User: A phenylalanine sits beside an open strand edge on my target, the Sm domain of human Gem-associated protein 6. How does this minibinder engage that site?

Target: KGPLEWQDYIYKEVRVTASEKNEYKGWVLTTDPVSANIVLVNFLEDGSMSVTGIMGHAVQTVETMNEG

Starting binder: EVIAFTIEITPKDPDLNKDEFTGYDSDGNPVRVTVVPIEEDSPFVLVRVSPDPDDPDADFVFPILKSVQDAKDFIDANQ

Co-folded model of the target and the binder:
């Protein structure tokens, strides 16, 4: 799927499944349309922010965690 | 090979203009993170993650907000 589809996830809380059964959770801060890299953020209770970058070639699925 | 990395940004460390951070890859190994200012008054900085010093094509560059609160506000405003 193309970079346009990743833009629909920007600012959403998602679960990303990557190569070798790696899973990452967070809010999509940005995506890179050339590489398809995904940047997620998580806000920690101590007031810090965890930023996770996932290489686009390793991304397998992206699903929103906002379900009913 | 590195498929992801995680870095932690704390609000107690305000000197992001020249800072290098230690991030961690998906295996927990430290990676070098360099913060590059875009503009002096911009709310964003560029972050360059260099997991392999011998392979600059492995670098991962992305913008982030300078503060945790700005990131929260930006996400909330765009829901």
């Amino acid at each position: 799927k193309g970079p346009l589809e990743w833009q629909d996830y920007i600012y959403k809380e998602v679960r990303v499944t990557a190569s070798e059964k790696n899973e990452y959770k967070g809010w999509v801060l940005t995506t890179d349309p050339v590489s398809a890299n995904i940047v997620l953020v998580n806000f920690l209770e101590d007031g810090s922010m965890s930023v996770t970058g996932i290489m686009g070639h390793a991304v397998q699925t992206v699903e929103t965690m906002n379900e009913g | 090979e590195v498929i992801a990395f995680t870095i932690e940004i704390t609000p107690k460390d305000p000197d992001l203009n020249k800072d290098e951070f230690t991030g961690y890859d998906s295996d927990g190994n430290p990676v070098r993170v360099t913060v590059v200012p875009i503009e002096e008054d911009s709310p964003f900085v560029l972050v360059r993650v260099s997991p392999d010093p011998d392979d600059p094509d492995a670098d991962f560059v992305f913008p982030i907000l300078k503060s945790v609160q700005d990131a929260k506000d930006f996400i909330d405003a765009n829901q």

Advisor: Every structure and binding outcome here comes from computation rather than experiment. The binder's first strand pairs with the backbone of target Met49, Val51 and Gly53. Its fifth strand covers target Leu29 and Val39, and its helix meets Tyr11, Trp27 and that phenylalanine, Phe43.

User: Binder Ile9 rests against target Met49, and binder Thr10 against Ser48. Does the Ile9→Val + Thr10→Ser variant improve predicted binding?

Advisor: Yes, slightly, so it becomes the parent sequence, the base for further changes. Val9 keeps the backbone hydrogen bond and packing with Met49, while Ser10 only grazes Ser48. Smaller side chains may fit this strand end more easily, though neither change is isolated.

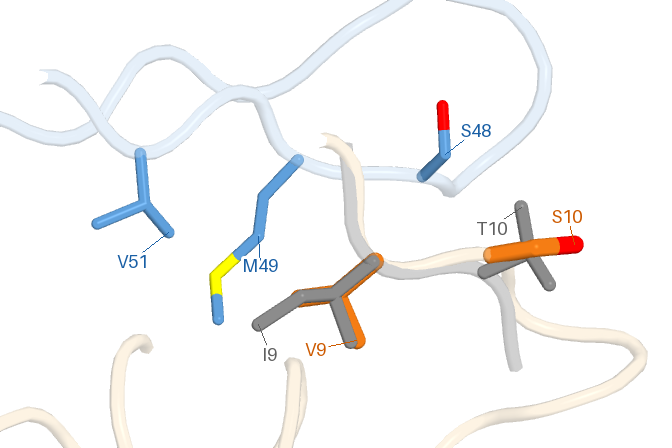
Ile9→Val + Thr10→Ser, with old side chains gray, new ones orange, and target Ser48, Met49 and Val51 blue. Here and below, any dashes link polar atoms that lie close in one sampled model; the text follows the consensus of the predictions, so the two can differ.

User: Binder Val61 has no lasting contact, and Gln79 hydrogen-bonds to the backbone of target Tyr11. Would Val61→Asn + Gln79→Ile be worth keeping?

Advisor: Not especially; predicted binding barely changes, and the parent sequence stays. Asn61 brushes target Asn37, and Ile79 trades the hydrogen bond for contact with target Phe43, perhaps an even exchange.

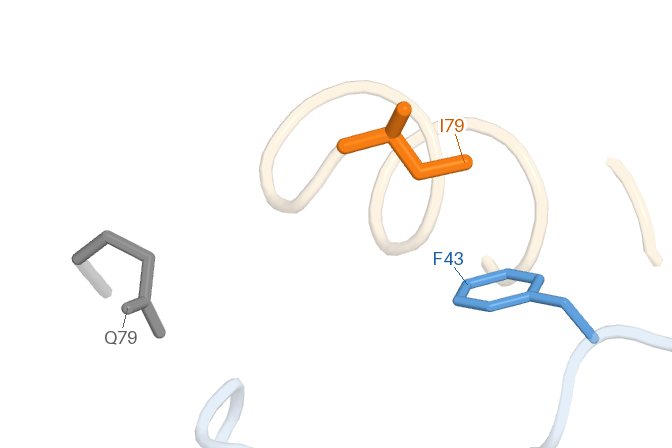
Gln79→Ile near target Phe43, with the old binder laid onto the new pose.

User: Binder Glu1 lies near the like-charged target Glu20, and Val9 pairs with target Met49. Is Glu1→Met + Val9→Ala tolerated without loss of affinity?

Advisor: Yes, with predicted affinity about the same, but it is not adopted. Met1 meets target His57, and Ala9 swaps its Met49 contacts for a backbone bond to target Ser48. Reduced repulsion may offset lost packing.

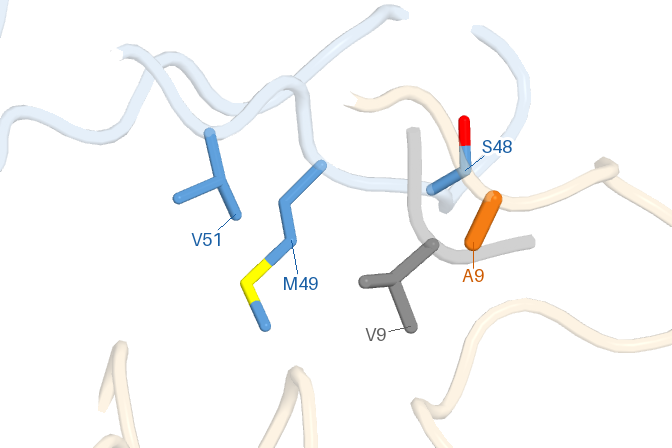
Val9→Ala beside target Ser48, Met49 and Val51.

User: Binder Ile3 touches target Ser19, Asn22 and Ala58, while Thr6 bonds to target Thr52. Does Ile3→Tyr + Thr6→Asn improve binding?

Advisor: No, the prediction is a regression. Tyr3 adds contact with target Ala18 and Tyr24 and bonds to Ser19 and Asn22; Asn6 adds bonds to target Ser50 and Val51. These gains do not explain the decline, though burying polar groups can cost more than their bonds repay.

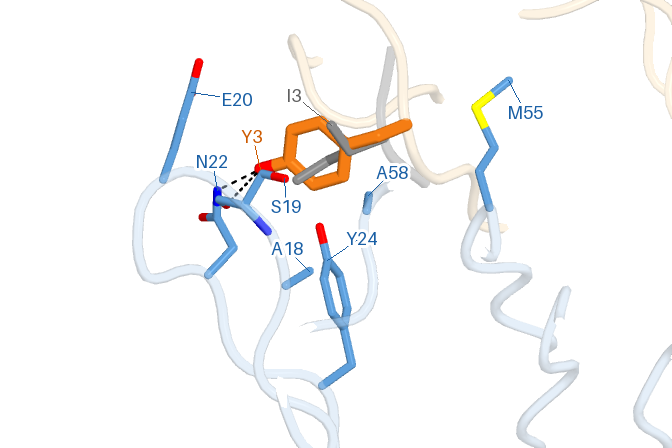
Ile3→Tyr among target Ala18, Ser19, Asn22, Tyr24 and Ala58.

User: Binder Leu65 contacts target Leu29, and Ala71 in the helix faces target Phe43 and Met49. Would Leu65→Ile + Ala71→Trp be worth adopting?

Advisor: Probably not; modelled binding appears to decline. Ile65 retains Leu29, while Trp71 also reaches target Tyr11, Leu29 and Val41. Binder Val68 loses Phe43, suggesting that the large ring disturbs the seating of the helix.

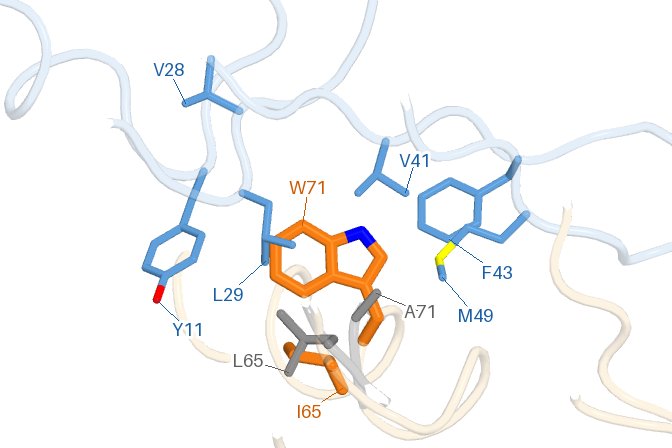
Leu65→Ile + Ala71→Trp near target Tyr11, Leu29, Val41, Phe43 and Met49.

User: Binder Glu1 still neighbours target Glu20, and Pro63 lies against target Thr30. Is Glu1→His + Pro63→Gln tolerated?

Advisor: Yes, computed affinity is essentially unchanged, and the parent sequence stands. His1 hydrogen-bonds to Glu20, while Gln63 only skims target Leu29 and Thr30. A gain and a loss may cancel.

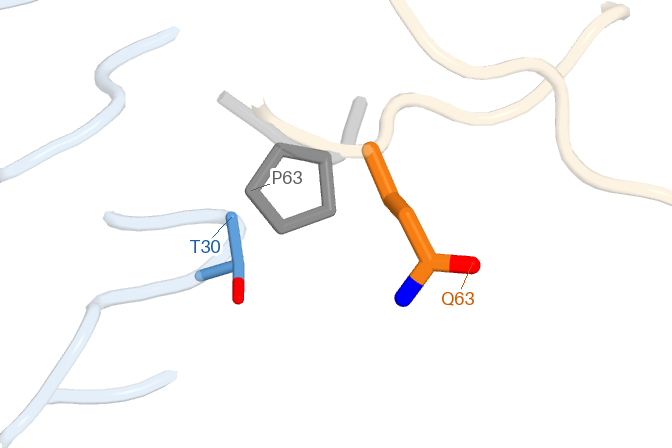
Pro63→Gln beside target Thr30.

User: Binder Ile3 sits against target Ser19, Asn22 and Ala58, while Phe74 scarcely reaches target Tyr11. Is Ile3→Ser + Phe74→Leu an improvement?

Advisor: Yes, predicted binding improves, and this becomes the parent sequence. Ser3 hydrogen-bonds to target Asn22 and Tyr24 and keeps the backbone pairing with Met55, while Leu74 settles against Tyr11. A small hydroxyl plausibly suits that polar patch, and leucine may fit the tyrosine better than a rigid ring does. Either change could supply the gain.

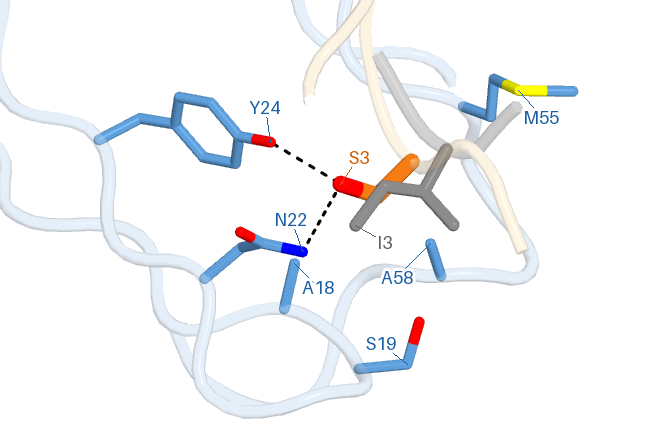
Ile3→Ser among target Ser19, Asn22, Tyr24, Met55 and Ala58.

User: Binder Ile7 pairs with the backbone of target Val51, and Ser67 grazes target Met49. Would Ile7→Trp + Ser67→Ile be worth keeping?

Advisor: Not especially; expected binding hardly moves. Trp7 keeps the pairing and lies over target Val51 and Gly53, while Ile67 makes no lasting contact. Binder Phe60 loses target Asn37 and Gly53, so packing may simply be redistributed.

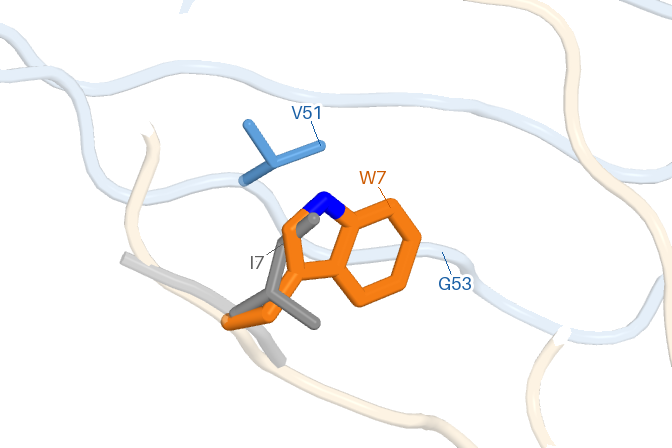
Ile7→Trp beside target Val51 and Gly53.

User: Binder Ser26, in a loop, brushes target Tyr24, and Val68 contacts target Phe43, Ser48 and Met49. Is Ser26→Glu + Val68→Ile tolerated?

Advisor: No, predicted affinity is lost. Ile68 keeps the same partners, but Glu26 hovers by target Asn22 and Tyr24, and binder Ser3 loses its bonds to them. The carboxylate may unsettle that patch.

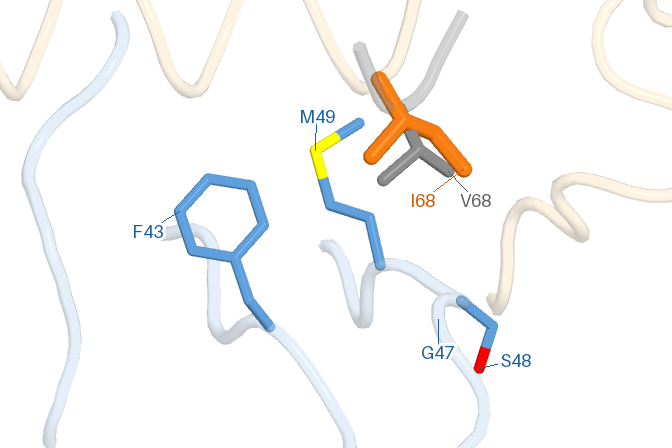
Val68→Ile near target Phe43, Gly47, Ser48 and Met49.

User: Binder Ser3 bonds to target Asn22 and Tyr24, with binder Ser26 just reaching that tyrosine. Does Ser3→Leu + Ser26→Met improve binding?

Advisor: No, it is a computed regression. Leu3 turns to target His57 and Ala58, while Met26 covers target Ala18, Ser19, Asn22 and Tyr24. Hydrophobic contact seems a poor substitute for the serine's hydrogen bonds.

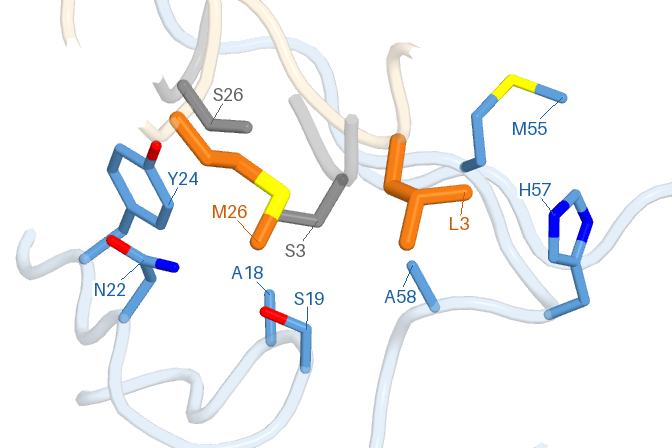
Ser3→Leu + Ser26→Met among target Asn22, Tyr24, His57 and Ala58.

User: Binder Glu1 is near target Glu20, and Glu8 bonds to target Ser48 close to the acidic Asp46. Would Glu1→Leu + Glu8→Asp be worth adopting?

Advisor: No, predicted binding declines. Leu1 hardly meets Glu20, and Asp8 loses Ser48, only brushing target Met49 and Ser50. Aspartate may be too short to hold that bond, outweighing any relief from repulsion.

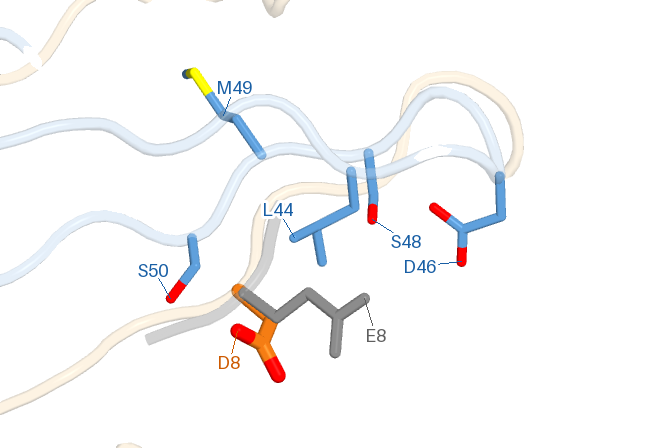
Glu8→Asp near target Asp46, Ser48, Met49 and Ser50.

User: Binder Pro51, in a loop, has no regular partner, and Val68 faces target Phe43, Ser48 and Met49. Is Pro51→Leu + Val68→Ile tolerated?

Advisor: Yes, and predicted affinity even improves, making this the parent sequence. Leu51 lightly touches target Met55 and Ile68 keeps the same neighbours, so contacts explain little. Because Val68→Ile also appears in a losing variant, Leu51 or the combination may be responsible.

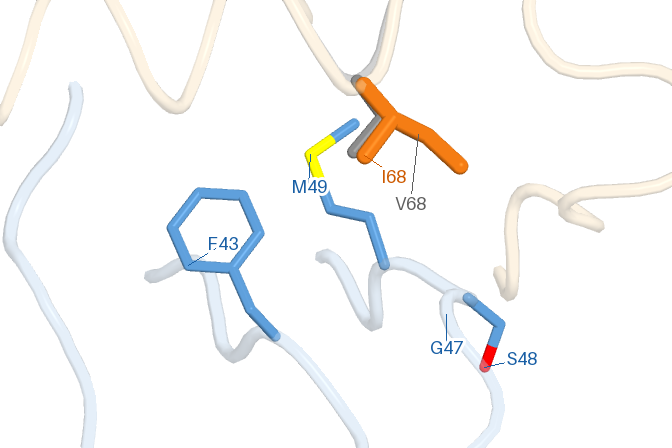
Val68→Ile beside target Phe43, Gly47, Ser48 and Met49.

User: Binder Pro11 rests on target Gly47 and Ser48, and Pro63 on target Thr30. Does Pro11→Lys + Pro63→Leu improve binding?

Advisor: No; modelled binding is neither better nor worse, so the parent sequence remains. Lys11 grazes Gly47, and Leu63 grazes target Leu29. Binder Ser3 loses its side-chain bonds, perhaps offset by new packing, such as binder Leu51 against target Met55.

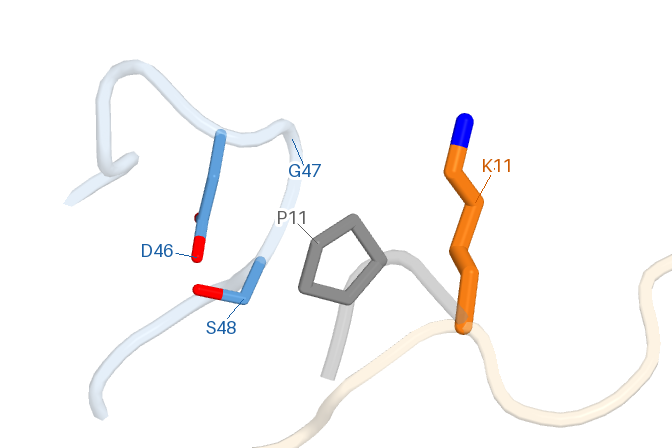
Pro11→Lys near target Asp46, Gly47 and Ser48.

User: With binder Pro11 on target Gly47 and Ser48, and Asn78 against target Tyr11, would Pro11→Asn + Asn78→Arg be worth keeping?

Advisor: No, predicted binding falls sharply. Asn11 bonds to target Asp46 and Ser48, and Arg78 retains Tyr11. Binder Asp27 approaches the like-charged target Glu20, which may hurt. Ser3 loses its side-chain bonds, but that also happens in the previous variant, so the size of the drop is unexplained.

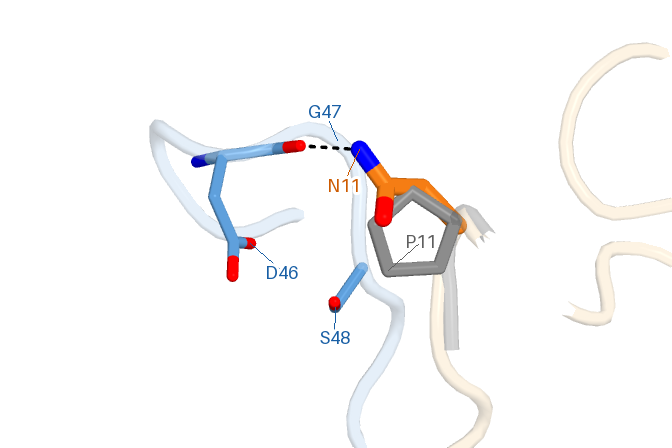
Pro11→Asn beside target Asp46, Gly47 and Ser48.

User: Binder Glu8 bonds to target Ser48, and Val9 lies against target Met49. Is Glu8→Lys + Val9→Ile tolerated?

Advisor: No, computed affinity drops. Lys8 forms a salt bridge with target Asp46 but loses the Ser48 bond, and Ile9 shifts its packing to target Val51. Binder Ser3 again loses its side-chain bonds. The bond to Ser48 or a compact residue at position 9 may matter more than matching charges.

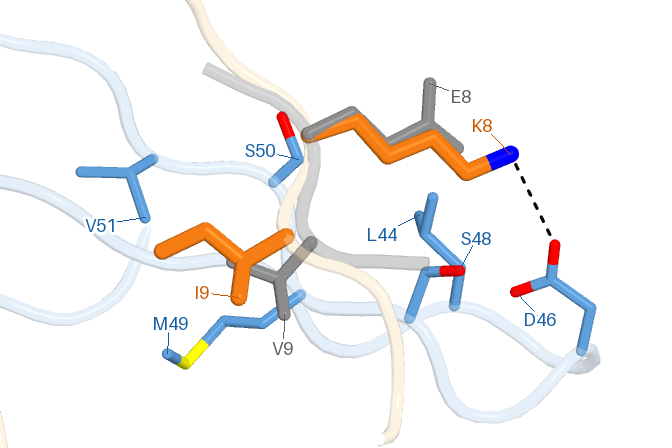
Glu8→Lys + Val9→Ile near target Asp46, Ser48, Met49 and Val51.

User: Which design is best overall, and what does this target want?

Advisor: The best carries Ile3→Ser + Ile9→Val + Thr10→Ser + Pro51→Leu + Val68→Ile + Phe74→Leu. Its predicted binding is far better than the starting binder's, with moderate confidence in the interface.

Final binder: EVSAFTIEVSPKDPDLNKDEFTGYDSDGNPVRVTVVPIEEDSPFVLVRVSLDPDDPDADFVFPILKSIQDAKDLIDANQ

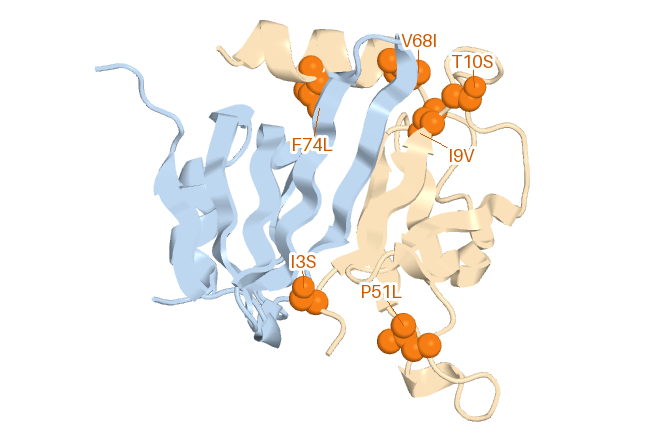
The final complex, with the target pale blue, the binder pale orange, and side chains that differ from the start as orange spheres.

The predictions favor an interface built on backbone pairing from binder positions 3, 5, 7 and 9 to target Met55, Gly53, Val51 and Met49. Along it, they favor a small hydroxyl at 3 for target Asn22 and Tyr24, glutamate at 8 to reach target Ser48, and a compact hydrophobic side chain at 9. Binder Phe60 and Phe62 provide aromatic cover for the adjoining sheet, while aliphatic Ile68, Ala71, Leu74 and Ile75 meet target Phe43, Met49, Tyr11 and Trp27. Leucine at 51 may also help.

Since the changes come in pairs, the cautions are tentative. The predictions lean against bulk at binder positions 3, 26 and 71, aspartate or lysine at 8, and especially Asn11 combined with Arg78. Extra contacts or a new salt bridge do not by themselves ensure better predicted binding.